# A minibinder on the helix and loop of a GIY-YIG nuclease

The surface this binder covers belongs to a GIY-YIG nuclease family protein from Deinococcus. It consists of a helix on which leucines and a tryptophan lie among acidic side chains, a neighbouring loop that is also rich in acids, and a short stretch of strand. The binder is a helical miniprotein of 92 residues. All structures and binding effects described here are computed, and none has been measured.

Target sequence: MTQKYKGFTPVMGIWIIRNHKNGKVLLGANEHVQGKLNAHQFQLKMGSHMVKALQQDWNAQSPEDFTFEVLDVLEPDPAKGEHYDYRDDLKDLEALWLEQLQPYEPVGYHRKRK

Starting binder sequence: QTREEVKEEFQKIAGKRYSEITSEFLFEQFIKIIRIFKENSGGSVADLSSEEEREKFFELLSSEQKVVFRMIERFLFRRHPALYRRIIEVLQ

This is the structural model for those sequences.
Amino acid sequence: MTQKYKGFTPVMGIWIIRNHKNGKVLLGANEHVQGKLNAHQFQLKMGSHMVKALQQDWNAQSPEDFTFEVLDVLEPDPAKGEHYDYRDDLKDLEALWLEQLQPYEPVGYHRKRK
Amino acid sequence: QTREEVKEEFQKIAGKRYSEITSEFLFEQFIKIIRIFKENSGGSVADLSSEEEREKFFELLSSEQKVVFRMIERFLFRRHPALYRRIIEVLQ
């Protein structure tokens, strides 16, 4: 049995970064959550992450304090063509997790709107 | 038809798109949304497939419930109106 295609298929869904020392999280939607998590790790290691509070904590803590996880998945609809746009579905799922976790400053890494 | 039977059917449909945990949460919240609409409509629930009826009751929902309702609108009201009606019948 081969699994080569399973390992190369992008997973759509919600990624999450958890700081286990303070309980703060950052989450978001992406059409390729594994790629997004890899990009986050690279940016934190380079000192260039856009979320300043997360970068500050990363610089002050051990990398072992943080996890980079797939929080939830969105399955493509087999009835839809290859060009179907899942951005609205991803936006809905992201909004659901934001409501559930409320990860806004000061208890999370997200900024509240105005 | 029982609540458990409609829950299983809902979760099979939602599970084609969402995780098991998310599908279960969506069903639980949908039941709560229907009860809110029923309580505010004199004991019966308006046809949620109608945009006019959705606007009428949508502002009664919490922010989380509004997100859930929009998700259900996308996969259930448009594609599976018979399941919607069966859920309402089970709650009456």

In the starting model, the binder's R17 lies along the target's loop, S19 and T22 hydrogen-bond to the target's D72, and the binder's second and fourth helices meet the target's helix. Each mutant is compared with the parent sequence, meaning the best design up to that point.

## The loop edge and the helix face

The K16P mutation replaces a lysine in the binder's first helix that only grazes the target's E75. Predicted affinity is much lower, and the mutation is dropped. Proline grazes E75 too, so the contacts do not explain the loss. It does, however, lack an amide hydrogen and restrict the backbone, which may disturb the neighbouring R17, whose main chain hydrogen-bonds to that of E75.

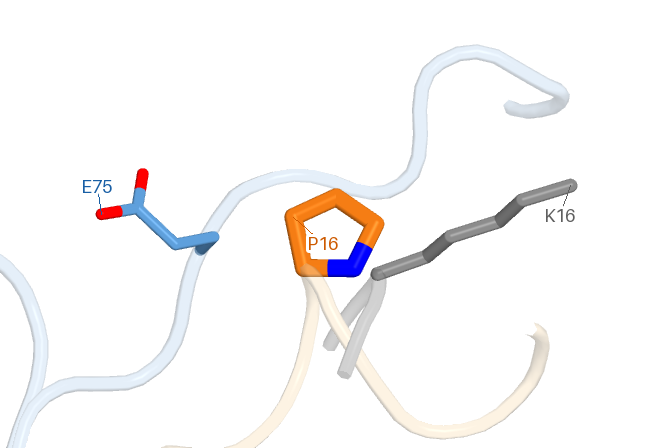
K16P beside the target's E75, with the old side chain in gray, the new one in orange and target residues in blue. Dashes in these pictures mark polar contacts in a single prediction; the description keeps to bonds found in a majority of the models.

F58A trims a phenylalanine in the binder's third helix that has no lasting contact with the target. The mutant ranks higher and becomes the parent sequence. Alanine does not reach the target either, but the binder's R70 now forms a salt bridge with the target's D92, and R74 rests against the target's D89. Removing the ring may let the helices settle differently, bringing these arginines closer to the acids.

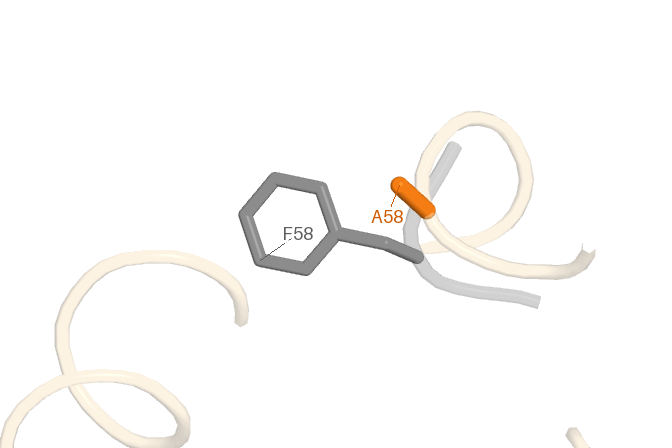
F58A, with no target residue close enough to be drawn.

In the binder's second helix, T22M exchanges a threonine that hydrogen-bonds to the target's D72 for methionine. The change is predicted to boost binding and is carried forward. Methionine gives up that bond and reaches the target's L93, L96 and W97. The binder's V68 also meets L96, while its R17 loses touch with L74 and its S63 no longer bonds to E99. Covering a hydrophobic patch with a long, flexible side chain probably outweighs these losses.

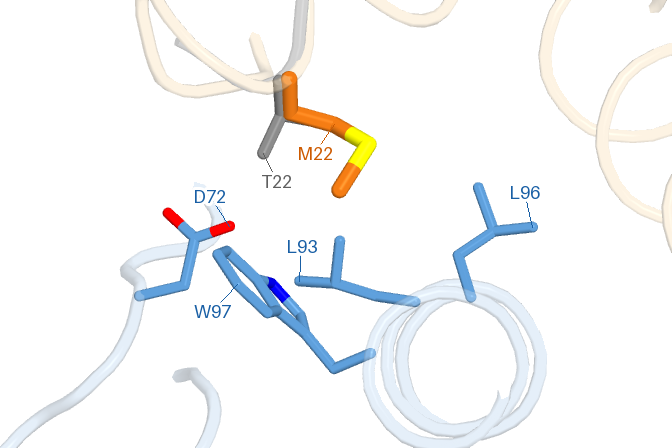
T22M with the target's D72, L93, L96 and W97.

The next mutant combines F25I, E64D and E73H. The binder's F25 lies against the target's L96 and Q100, E64 sits by the similarly charged E99, and E73 has no regular partner on the target. By the model, this mutant is more likely to bind, and all three mutations enter the parent sequence. I25 and D64 keep their predecessors' partners, H73 stays clear of the target, and the binder's V67 slips off L96. The contacts offer no clear explanation, and no single mutation can take the credit.

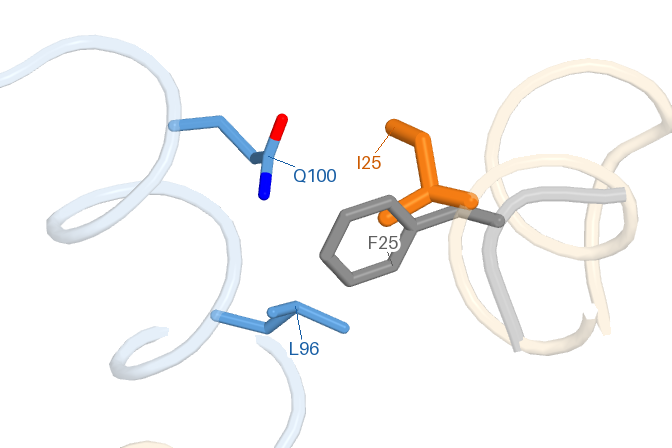
F25I with the target's L96 and Q100.

## Around the target's aspartates

R17K alters a binder arginine that hydrogen-bonds to the backbone of the target's E75 and forms salt bridges with D77 and D89. The mutant ranks far lower and is set aside. The model cannot place it on the target with confidence. Lysine keeps the positive charge, so the likely problem is shape: arginine is longer, and its flat guanidinium group can donate hydrogen bonds in several directions at once.

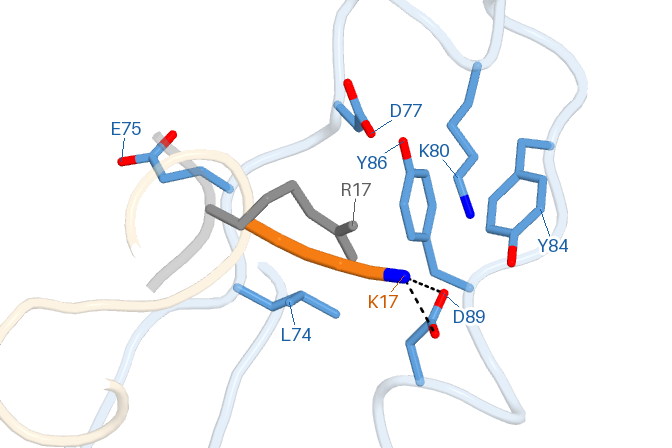
R17K with nearby target residues, including E75, D77 and D89.

I34V shortens a side chain in the binder's second helix that lies outside the interface. Predicted affinity is essentially unchanged, so the parent sequence stays. Valine is also out of contact, and the binder seems to tolerate one carbon fewer here.

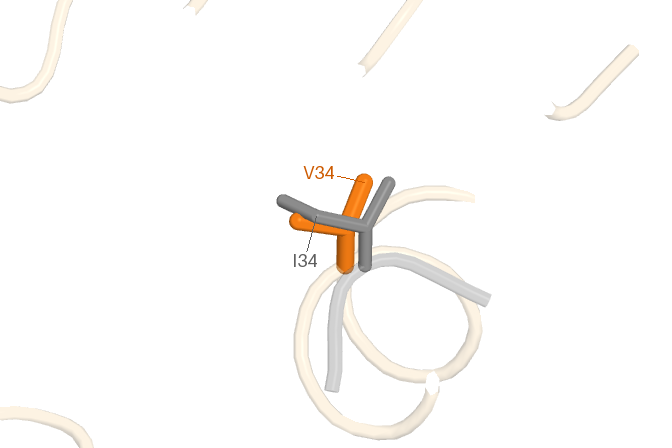
I34V, with no target residue near enough to show.

The binder's loop residue R79 now forms a salt bridge with the target's D77, while also lying near the positive K80. Replacing it, in R79M, is predicted to diminish binding sharply, and arginine is retained. Methionine finds no stable partner, and the binder's R17 no longer nestles against D77. The salt bridge appears to be worth more than any relief from repulsion by K80, and it may also hold D77 in position for R17.

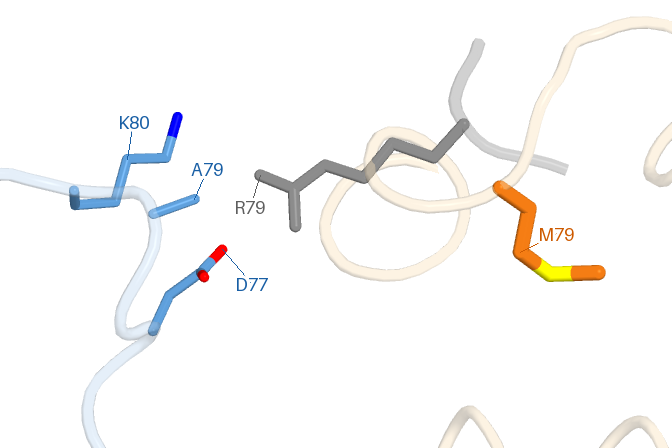
R79M with the target's D77, A79 and K80.

K16L returns to the binder lysine that brushes the target's E75. This mutant ranks about level with the parent sequence and is not adopted. Leucine makes the same marginal contact. The lysine's charge thus seems dispensable, supporting the idea that proline's effect comes through the backbone.

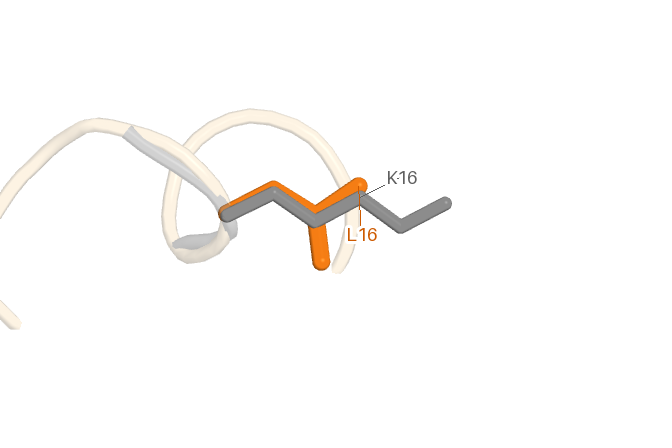
K16L, with no target residue close enough to appear.

In the binder's fourth helix, R74K replaces an arginine that bridges the target's D89 and D92. The model finds the mutant less likely to bind, so R74 stays. Lysine keeps the salt bridge to D89 but loses D92, and the binder's R78 comes near the like-charged K80 of the target. A compact amino group probably cannot span the aspartates as guanidinium does.

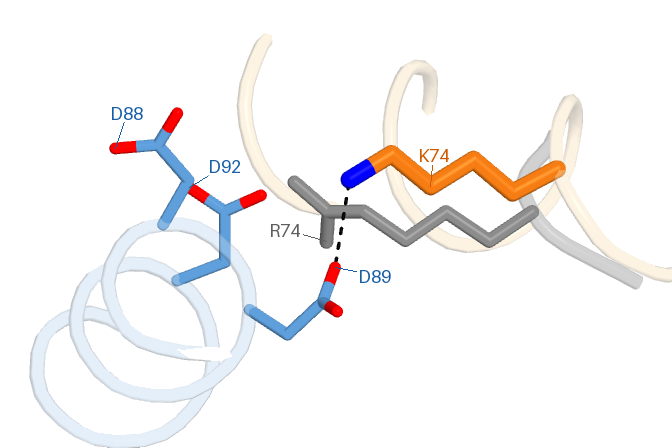
R74K with the target's D88, D89 and D92.

## From the strand along the helix

R17M, S19A and I25Y are made together. In the parent sequence, R17 engages the target's E75, D77 and D89, S19 hydrogen-bonds to D72, and I25 touches L96 and Q100. The mutant ranks far lower and is discarded. No reliable bound arrangement emerges. Losing the arginine could be enough, given R17K, but the missing serine hydroxyl and the bulky tyrosine may contribute as well.

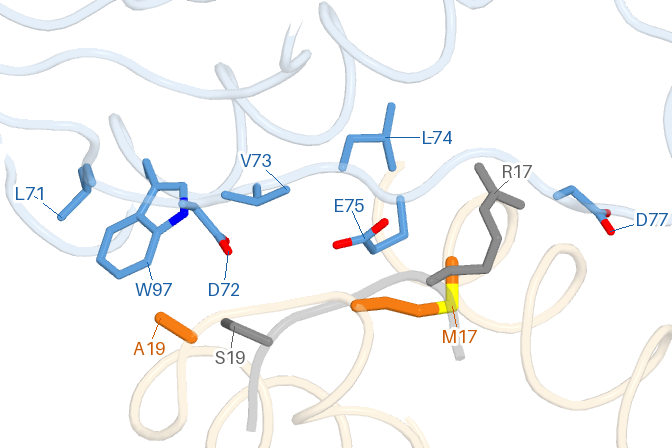
R17M and S19A with nearby target residues, including D72, E75 and D77.

R86E reverses a charge in the binder's fifth helix, where the arginine has no consistent contact with the target. Predicted binding is about the same, and the parent sequence stands. Glutamate also makes no contact, and is presumably too far from the target's acids to matter.

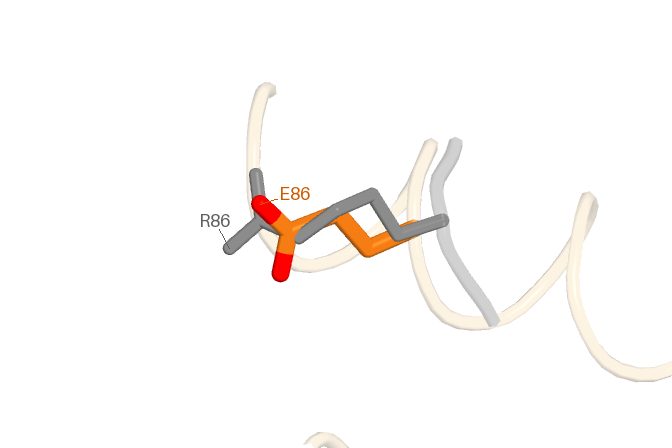
R86E, with no target residue within drawing distance.

Another mutant carries E9R, E20P and V67A. The binder's E9 and E20 do not engage the target, whereas V67 rests on its D92 and A95. Predicted affinity falls steeply, and none of the three is kept. R9 and P20 remain out of contact, A67 keeps D92 but loses A95, and the binder's R70 leans more closely on D92. The smaller alanine may leave a gap, or proline may distort the backbone beside S19, but these effects cannot be separated.

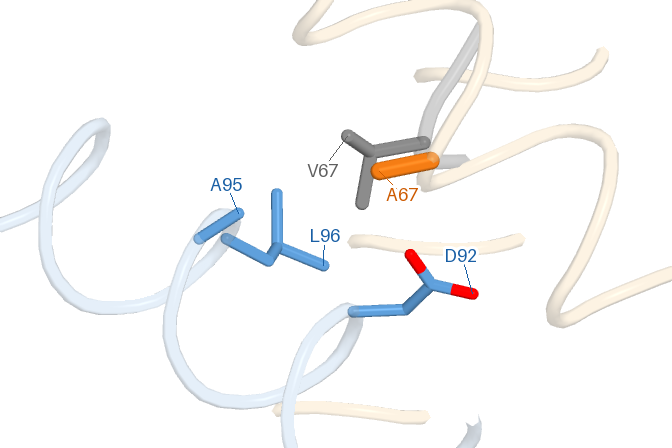
V67A with the target's D92, A95 and L96.

R70E changes the binder arginine whose salt bridge to the target's D92 appeared with F58A. By the model, the mutant is much less likely to bind, and it is not taken further. Its position on the target becomes uncertain. Unlike R86E, this reversal puts a carboxylate where it would face another, probably turning attraction into repulsion.

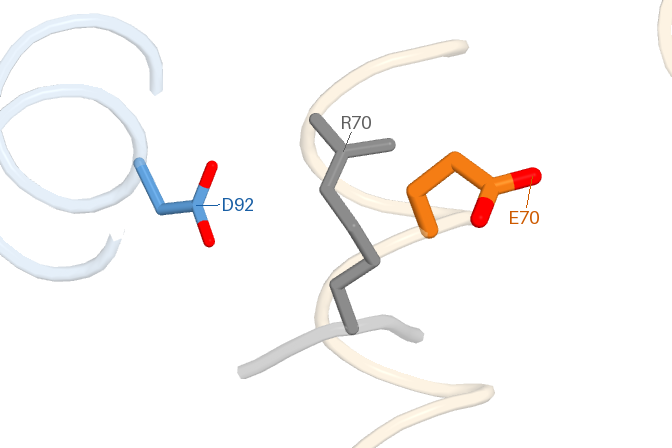
R70E with the target's D92.

S19K replaces the binder's loop serine that hydrogen-bonds to the target's D72. It is predicted to diminish binding greatly, so serine remains. Lysine lies against D72 without forming a salt bridge and instead hydrogen-bonds to the backbone of the target's L71. It may simply be too long for a spot that a short hydroxyl fits, despite its complementary charge.

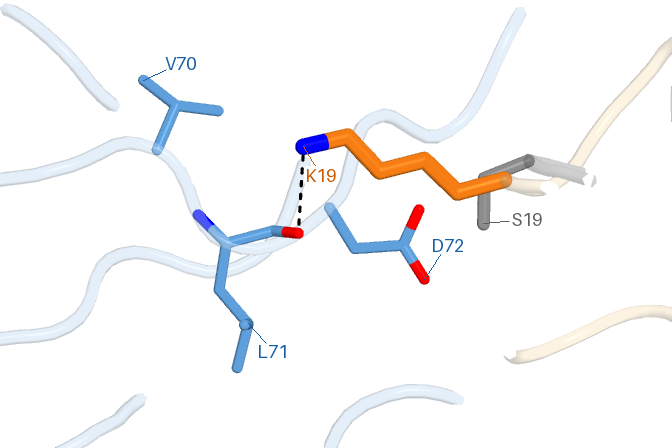
S19K with the target's V70, L71 and D72.

With D64Y, tyrosine takes the place of the binder aspartate beside the target's negative E99. The mutant ranks lower, and D64 is retained. Tyrosine removes the like-charge pairing, touches the target's L96 and E99, and hydrogen-bonds to Q100. The binder's V67 regains L96, but I25 loses it. The ring may crowd the existing packing, although the contacts alone do not account for the result.

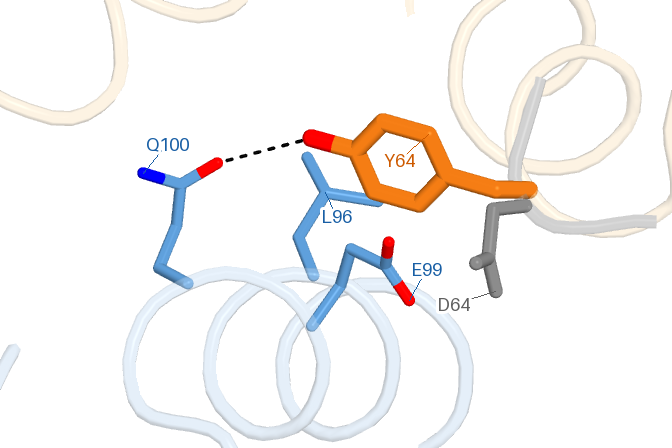
D64Y with the target's L96, E99 and Q100.

L26Y enlarges a leucine in the binder's second helix that touches the target's L96. Predicted affinity is far lower, leaving the parent sequence as it is. The model gives no trustworthy placement for this mutant. A rigid ring with a polar tip probably fits poorly in this hydrophobic space.

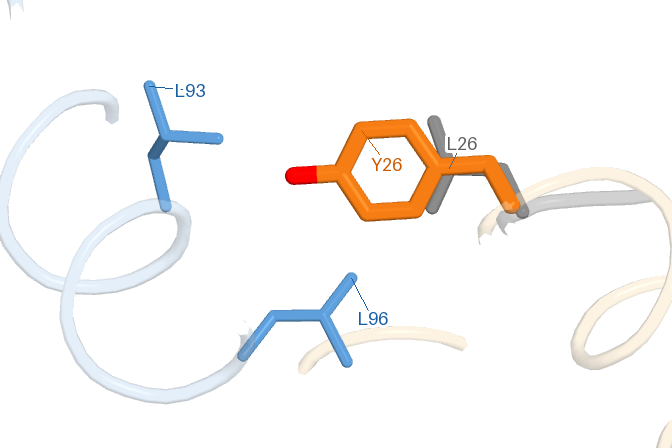
L26Y laid onto the earlier design's pose, with the target's L93 and L96.

## The whole interface

The best design carries T22M, F25I, F58A, E64D and E73H. It ranks far higher than the starting binder, and its interface is predicted with confidence.

Final binder sequence: QTREEVKEEFQKIAGKRYSEIMSEILFEQFIKIIRIFKENSGGSVADLSSEEEREKFAELLSSDQKVVFRMIHRFLFRRHPALYRRIIEVLQ

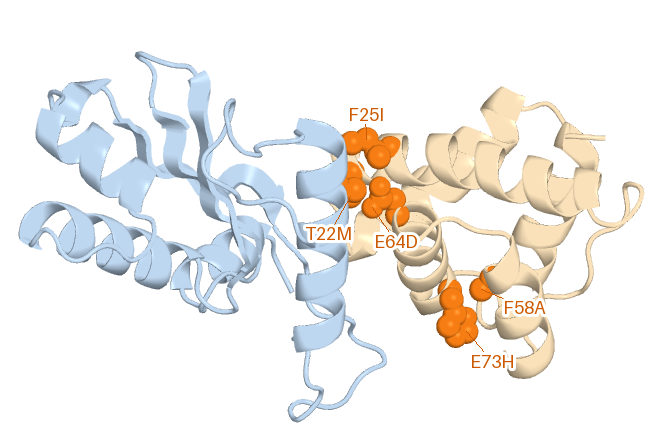
The final complex, with the target in pale blue, the binder in pale orange and side chains that differ from the start as orange spheres.

Against this target, the predictions favor a hydrophobic centre bordered by arginines. Binder positions 17, 70, 74 and 79 pair with the target's D77, D89 and D92, and arginine ranks above the alternatives tried at each, including lysine at 17 and 74. The target's L93, L96 and W97 suit flexible or moderately sized nonpolar side chains: methionine at binder position 22, supported by I25, L26, V68 and M71. Y18 covers the target's L74 and L93, and V67 covers A95, though mutations at Y18, V68 and M71 are untested and V67 is changed only alongside others. At position 19, the models prefer serine to lysine for meeting the target's D72.

The predictions argue against proline at binder position 16, an acid facing the target's D92, and tyrosine at 26 or 64, even where it adds contacts. Positions away from the interface can be indifferent, as 34 and 86 appear to be, but alanine at 58 suggests that they can also influence how the contacting side chains meet the target.